# An antibody Fv against a dCMP deaminase

The target, a zinc-binding CMP/dCMP deaminase from unclassified Armatimonadota: MKPSWDTYFIRMAHLAATRSTCLRRKVGAIIVKDQMVLSTGYNDTPRGVKNCGEGGCARCASDTPSGTSHDTCLCIHAEMNCVIQAAYHGVSVAGGTIYCTYLPCLNCAKTLLNVGIKRIVFEGHYPDPLSLELLTNANVELVRYAGEEVPT

The starting Fv: VH: EVQLVESGGGLVQPGGSLRLSCVASGFTISDYEMNWVRQAPGKGLEWLSYIIGGGGSTYYADSVKGRFTISRDNAKNSMYLQMNSLRAEDTAVYYCVRYAIYVTSTSVDFYGVSWGQGTLVTVSS VL: DIVMTQSPLSLPVTPGEPASISCRSSQSIQFGKFSFLDWYLQKPGQSPQLLIYLNSYRASGVPDRFSGSGSGTDFTLKISRVEAEDVGVYYCMQDLIPYTFGQGTRLEIK

The predicted pose of the binder on its target:
Amino acid sequence: MKPSWDTYFIRMAHLAATRSTCLRRKVGAIIVKDQMVLSTGYNDTPRGVKNCGEGGCARCASDTPSGTSHDTCLCIHAEMNCVIQAAYHGVSVAGGTIYCTYLPCLNCAKTLLNVGIKRIVFEGHYPDPLSLELLTNANVELVRYAGEEVPT
Amino acid sequence: EVQLVESGGGLVQPGGSLRLSCVASGFTISDYEMNWVRQAPGKGLEWLSYIIGGGGSTYYADSVKGRFTISRDNAKNSMYLQMNSLRAEDTAVYYCVRYAIYVTSTSVDFYGVSWGQGTLVTVSS
Amino acid sequence: DIVMTQSPLSLPVTPGEPASISCRSSQSIQFGKFSFLDWYLQKPGQSPQLLIYLNSYRASGVPDRFSGSGSGTDFTLKISRVEAEDVGVYYCMQDLIPYTFGQGTRLEIK
Repeated sequence: MKPSWDTYFIRMAHLAATRSTCLRRKVGAIIVKDQMVLSTGYNDTPRGVKNCGEGGCARCASDTPSGTSHDTCLCIHAEMNCVIQAAYHGVSVAGGTIYCTYLPCLNCAKTLLNVGIKRIVFEGHYPDPLSLELLTNANVELVRYAGEEVPT
Repeated sequence: EVQLVESGGGLVQPGGSLRLSCVASGFTISDYEMNWVRQAPGKGLEWLSYIIGGGGSTYYADSVKGRFTISRDNAKNSMYLQMNSLRAEDTAVYYCVRYAIYVTSTSVDFYGVSWGQGTLVTVSS
Repeated sequence: DIVMTQSPLSLPVTPGEPASISCRSSQSIQFGKFSFLDWYLQKPGQSPQLLIYLNSYRASGVPDRFSGSGSGTDFTLKISRVEAEDVGVYYCMQDLIPYTFGQGTRLEIK
């Protein structure tokens, strides 16, 4: 049985997440248009910086209480890296669908709207109500995915 | 048929450990968000943890973070809850719950929730 | 965390009469045009069963005497005519930001 397109691509986003070395959370994303993958991304430190598994981000490696280390995180989110990779290779993502293993954070959501993403598919729950509020009121289709319907 | 069967509950002393199992049938467990929910005797429901489909990322309620670990064995079509450093307040019936959701900002394609029968954990001297 | 507050906590009802249960969230649980609010019934000795999802949709097999309404942060479950089989504890739940249940409302036949 072939999976639905959304199931197929969300699984690919999870595969992209396996490249992440983030010590707190591994996140993956892909951008698709006309069933063609335009870009992939996972959360990672910037180009030329040691990754989280090598100690490149002190916040990700620390036991510091959550919410106390505001701009000390060096990791770029998967959704942002997905857009950045497309830009780096000169590929437009306008009109595309992004598949995320988590709801994009507020900053990523702003970016996705302005690069012309029309549809956002995410799995799981989201920790930031501001991102959801922004996306709910924007001209984008938001899809919460938690598996396929199985006939009983 | 979709079925969820919990097991592994029992009597354990404070500070002890216990591993709960949830065996799924009628669906592939790795395709769905799976959850643990508990209910202390005579009390309300408390969500504890979930594991999302695909890659299996996990989340925990603050009350159990650091002590409980959710995991999944796709070959056995099973989910587990490893409970360490148990306390009297962890005494409860523990439920395995599956969510099957596809909701867009404008429409509902499907929304299904399946619960197991529960397994009792008693933490007592 | 989103706190879900139910009232009343105990609801004695005469069979055939209506019942109403209130649920309030500490912040918005809106997703597009939907509110991510579920209602569950836990009958004595049983696992919880889904009654209403997304505030107003009845789960499969749930009689049409059950209805959900409300918006924003204020939600209501109504039973138009209570039957003996409706006895149990009713929970509201949000499933937008890690699940949070209300305290429960025990519906009893008086």

The site centres on the target's E141–A146 strand, which pairs with the backbone of CDR-H3, and the acidic loop after it. CDR-H2 lies by H14, E123 and H125, while VL covers L132 and R144. Binder residues carry VH or VL, and unprefixed residues are the target's. Numbering is sequential along each chain.

All structures and outcomes here are computer predictions, not measurements. Each candidate is built on the best design so far and compared with it.

## The CDR-H3 strand

VH V103 makes a backbone hydrogen bond with R144, and VH T104 rests against E141 and V143. Does VH V103E/T104R strengthen or weaken the modelled complex?

Result: It weakens the modelled complex greatly. No reliable binding arrangement emerges, so contacts cannot explain the loss, though two new charges may disturb the strand pairing.

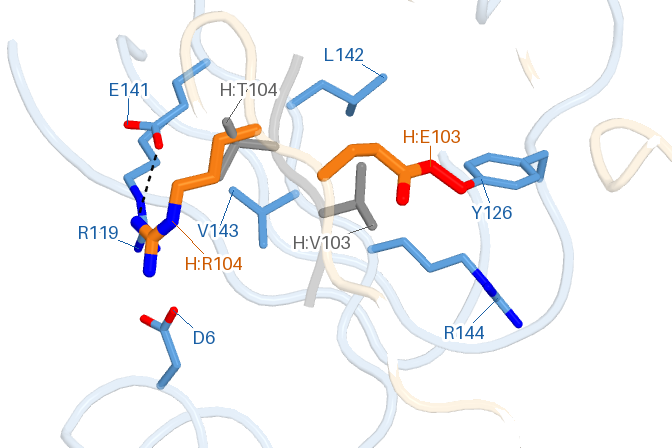
VH V103E/T104R near E141, V143 and R144, with old side chains gray, new ones orange and target residues blue. Here and below, any dashes link polar atoms that lie close in one sampled model; the text goes by what most predictions agree on, which may be fewer bonds.

VH A100 grazes A146 and E148, while VH S105 hydrogen-bonds to the L142 backbone. Is VH A100V/S105N predicted to bind more tightly or more loosely?

Result: More tightly, by prediction, and both mutations are kept. The valine meets G147 and E148, and the asparagine bonds to the backbones of both V140 and L142. Fuller packing, longer polar reach or both may help.

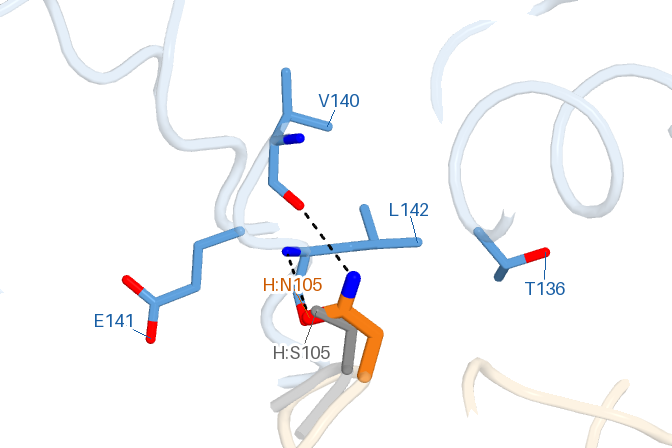
VH S105N beside T136, V140 and L142.

VH I101 touches R144 and A146 and pairs with the latter's backbone; VL L96 touches L132. Will predicted binding be looser after VH I101T with VL L96Y?

Result: Yes, it is predicted to be looser. The tyrosine still meets L132, but the threonine loses R144, as does VL Y99. Poorer support around that arginine may be the cost.

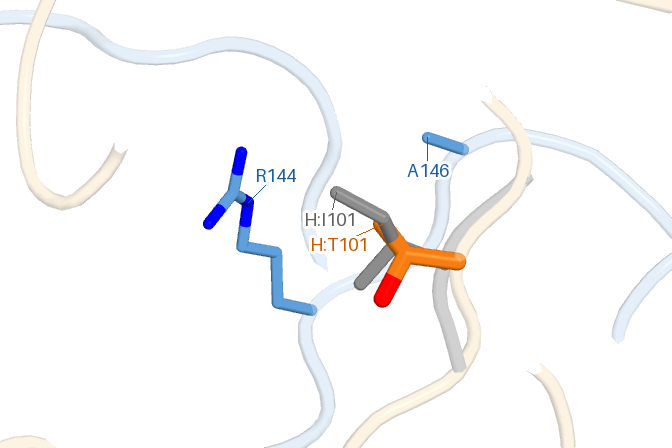
VH I101T beside R144 and A146.

VH Y102 hydrogen-bonds to D6 and R119 and lies against D6, V143 and Y145, while VH V103 pairs with R144. Is VH Y102R/V103S an upgrade?

Result: No, it is a predicted downgrade. The serine preserves the backbone bond. The arginine forms a salt bridge with D6 and keeps Y145 but loses V143 and R119, suggesting that one charge pair cannot offset the other changes.

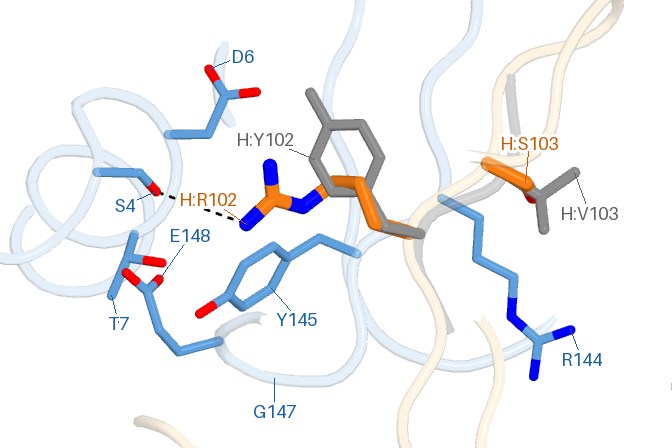
VH Y102R/V103S near D6, R144 and Y145.

## CDR-H2 and the flanks of CDR-H3

The VH G53 backbone bonds to E123, and VH G54 only brushes H14 and E123. Does VH G53S/G54R strengthen or weaken the predicted complex?

Result: Neither; predicted binding is about the same, and the glycines stay. The serine bonds to H14 and E123, while the arginine lies against H14 and the similarly charged R11. Repulsion, along with lost contact between VH S57 and target Y102, may cancel the gains.

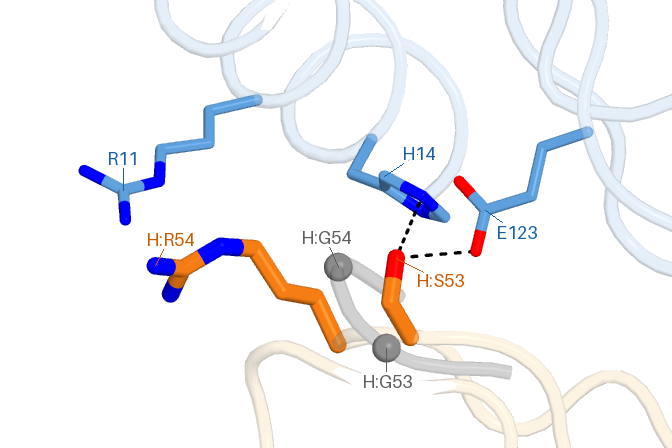
VH G53S/G54R beside R11, H14 and E123.

VH Y99 scarcely reaches A146, and VH F110 leans on E149. Should we expect tighter or looser binding from VH Y99H/F110S?

Result: Tighter binding is predicted, and both mutations carry forward. The histidine remains peripheral, while the serine touches E148 and E149 and bonds to the E149 backbone. A small hydroxyl plausibly suits this acidic loop better than a phenyl ring, although neither mutation is tested alone.

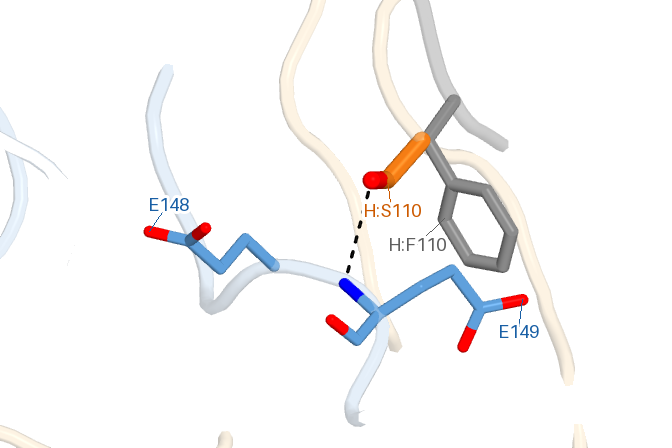
VH F110S beside E148 and E149.

VH Y32 covers G147 and bonds to the E148 backbone; VH I101 touches R144 and pairs with A146. Will the modelled grip loosen after VH Y32H/I101Y?

Result: Yes, the modelled grip loosens greatly. The histidine loses the E148 bond and hardly meets the loop. The new tyrosine spreads across R144, Y145 and A146 and bonds to H125, while VH Y50 loses its own H125 bond. The added contacts seem not to replace those surrendered.

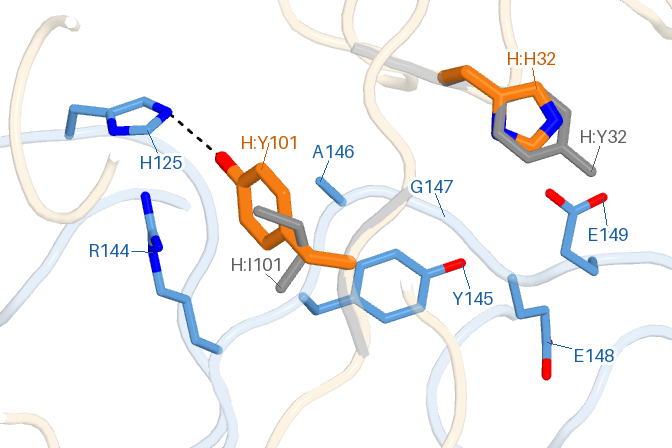
VH Y32H/I101Y near H125, R144, G147 and E148.

VH G53 bonds through its backbone to E123, and VH V100 sits against E148. Is VH G53F/V100G an improvement?

Result: No, it is a large predicted step down. The phenylalanine contacts I10, R11, H14, E123 and Y145, and its backbone bond shifts to H14. The new glycine gives up E148. Bulk may displace CDR-H2, and glycine may slacken CDR-H3.

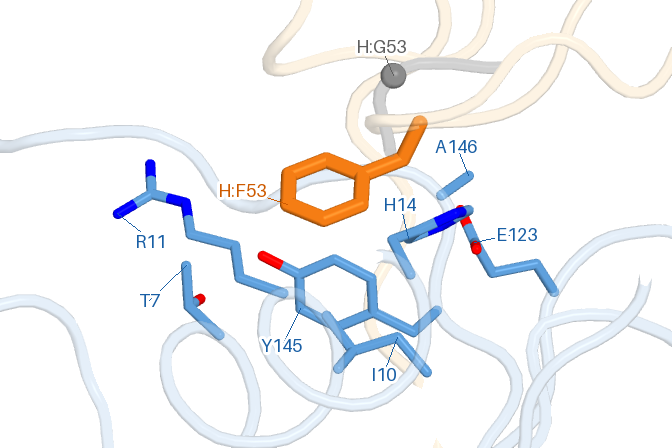
VH G53F among I10, R11, H14, E123 and Y145.

## The VH loops and CDR-L3

VH V103 pairs with the R144 backbone, and VL I97 just skims H125. Does VH V103Y with VL I97L strengthen or weaken the computed complex?

Result: It weakens the computed complex. The tyrosine adds packing and a hydrogen bond to R144, and the leucine settles against H125. However, VH Y50 loses H125 and VH S110 loses E148, so the new side chains may shift neighbouring contacts.

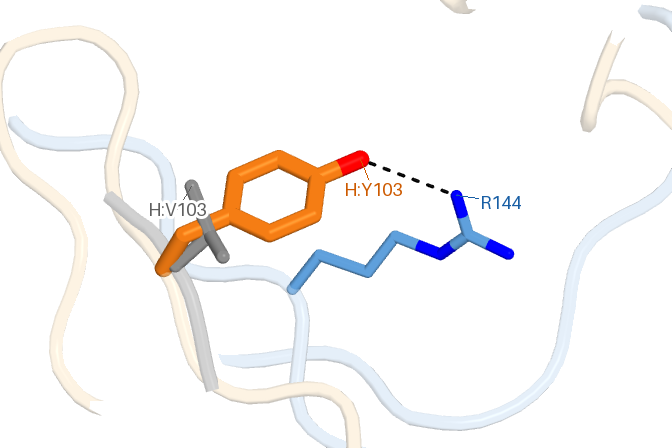
VH V103Y beside R144.

The backbones of VH G53 and VH G54 bond to E123 and H14, respectively. Is VH G53R/G54V expected to hold the target more tightly or more loosely?

Result: More loosely, the model predicts. Both backbone bonds survive, the valine touches H14, and the arginine forms a salt bridge with E123. It also approaches R11, so repulsion or crowding may outweigh that bridge.

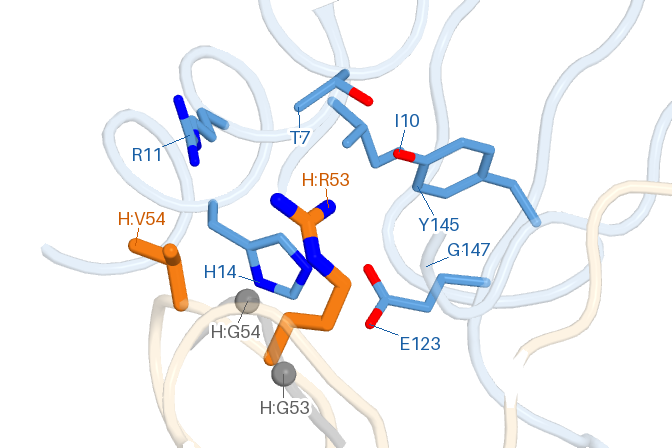
VH G53R/G54V near R11, H14 and E123.

VH I52 touches E123, while VH Y102 bonds to D6 and lies against D6, V143, Y145 and E148. Will predicted affinity fall after VH I52V/Y102M?

Result: Yes, predicted affinity falls. Both new residues keep their packing partners, but methionine loses the hydrogen bond to D6. That carboxylate may need a polar partner, though the smaller valine could also contribute.

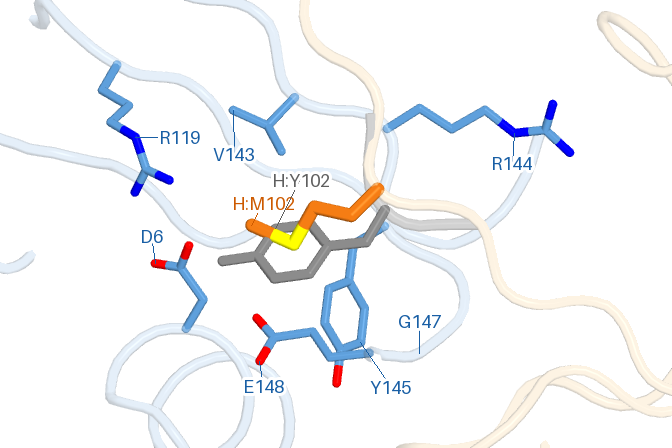
VH Y102M among D6, V143, Y145 and E148.

VH I101 rests on R144 and pairs with A146, and VH T104 touches V143. Is VH I101M/T104V an upgrade over the best design so far?

Result: No, it is computed to be a downgrade. The methionine keeps the same partners and the valine adds E141, so the contacts offer no clear explanation.

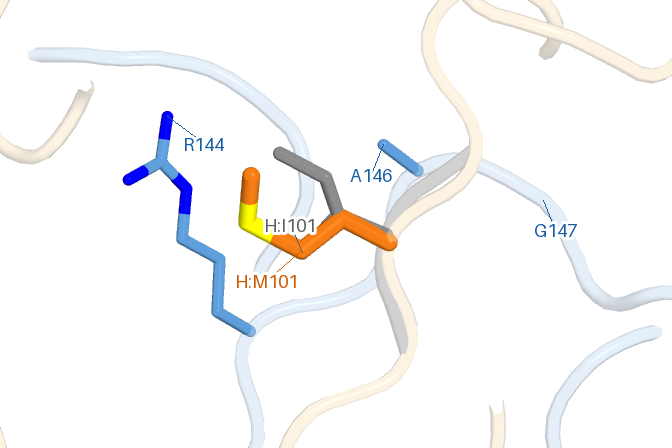
VH I101M beside R144, A146 and G147.

VH N105 bonds to the V140 and L142 backbones; VL L96 touches L132 and bonds through its backbone to H125. Does VH N105D with VL L96M strengthen or weaken predicted binding?

Result: It weakens predicted binding. The methionine keeps L132 but loses the H125 bond. The aspartate keeps L142 but loses V140, probably because its side chain, unlike asparagine's, cannot donate a hydrogen bond to a backbone carbonyl.

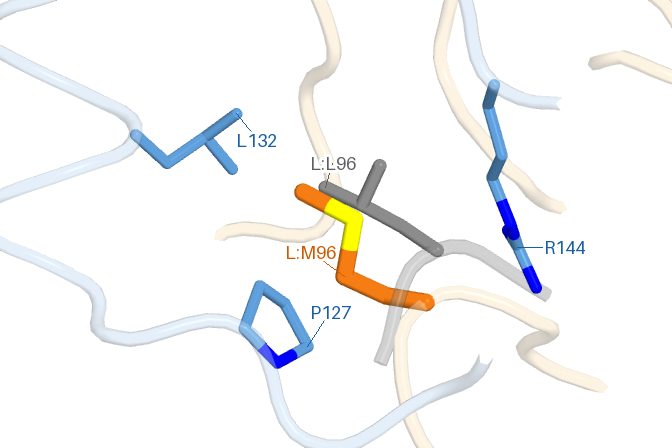
VL L96M near P127, L132 and R144.

## Around D6 and E148

VH Y102 hydrogen-bonds to D6 and also touches V143, Y145 and E148, while VH T104 rests on V143. Is VH Y102K/T104S predicted to bind more tightly or more loosely?

Result: More tightly in the model, and both mutations are kept. The lysine retains the tyrosine's packing partners and forms salt bridges with D6 and E148, despite the nearby positive R119. The serine touches E141 and V143, and VH N105 gains bonds to the T136 and L142 backbones. Bridging two acids while keeping the packing, which the earlier arginine does not manage, may explain the gain, but the serine could share the credit.

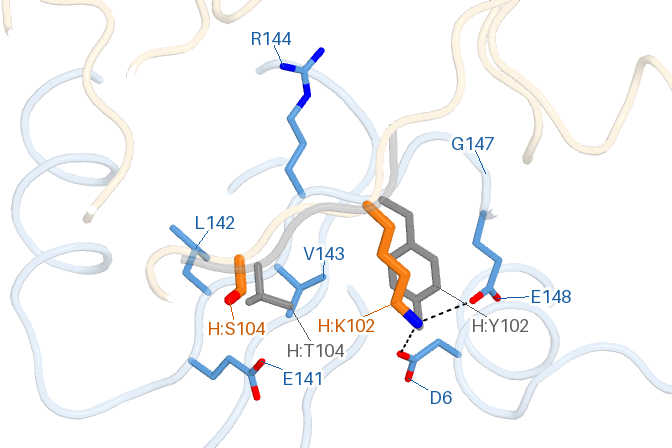
VH Y102K/T104S near D6, E141, V143 and E148.

VH Y59 lies against H125 and bonds to its backbone, and VH K102 bridges D6 and E148. Will the modelled hold be looser after VH Y59N/K102N?

Result: Yes, far looser by prediction. VH N59 has no lasting target contact, and VH N102 loses both salt bridges and most of its packing. Asparagine appears too short at both positions, though the two effects cannot be separated.

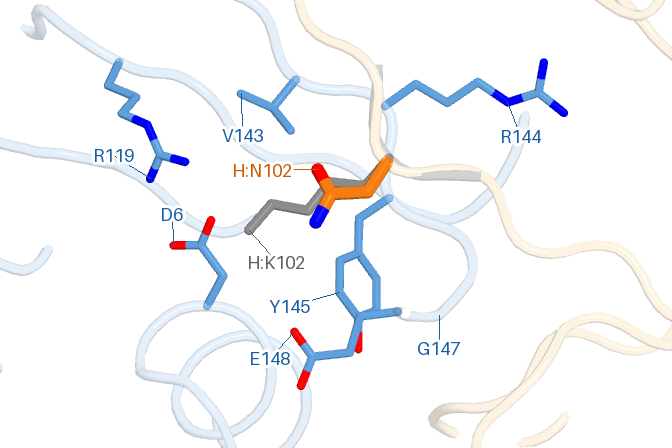
VH K102N near D6, V143, Y145 and E148.

## The whole interface

The best design overall carries VH Y99H/A100V/Y102K/T104S/S105N/F110S, with VL unchanged. Its interface is confidently modelled, and it is predicted to bind far better than the starting Fv.

Its sequence: VH: EVQLVESGGGLVQPGGSLRLSCVASGFTISDYEMNWVRQAPGKGLEWLSYIIGGGGSTYYADSVKGRFTISRDNAKNSMYLQMNSLRAEDTAVYYCVRHVIKVSNTSVDSYGVSWGQGTLVTVSS VL: DIVMTQSPLSLPVTPGEPASISCRSSQSIQFGKFSFLDWYLQKPGQSPQLLIYLNSYRASGVPDRFSGSGSGTDFTLKISRVEAEDVGVYYCMQDLIPYTFGQGTRLEIK

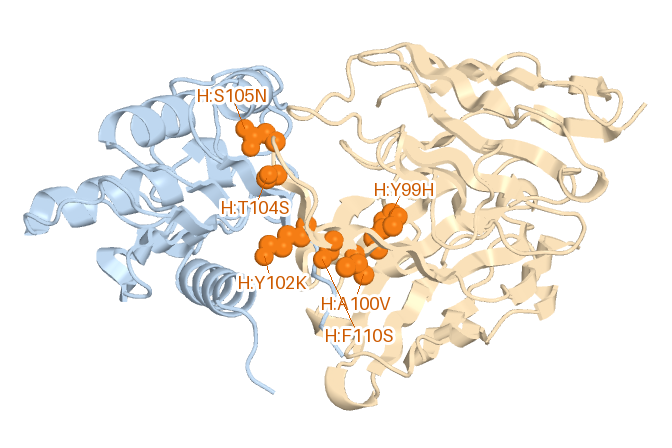
The final complex, with the target pale blue, the binder pale orange and side chains that differ from the start as orange spheres.

What does this target want from a binder? The predictions favor a CDR-H3 strand in which VH I101, VH V103 and VH N105 pair with the backbones of A146, R144 and L142. Because mutations come in pairs, side-chain preferences are inferences. They point to compact branched residues at VH 100, 101 and 103, a lysine at VH 102 reaching both D6 and E148, a hydrogen-bond-donating amide at VH 105, and small hydroxyl residues at VH 104 and 110.

Around that core, the predictions favor keeping VH Y32 against the acidic loop, VH Y59 against H125, VL L96 against L132, and glycines at VH 53 and 54. VH D31 pairs with R11, and VL F31 covers a largely hydrophobic patch including F122, L132 and L142, though neither is varied.

They disfavor bulk at VH 53, charges placed together at VH 103 and 104, an acid at VH 105, and a VH 102 side chain that cannot bond to D6. Extra contacts from a larger residue are a poor guide here, since they often come with losses elsewhere in the interface.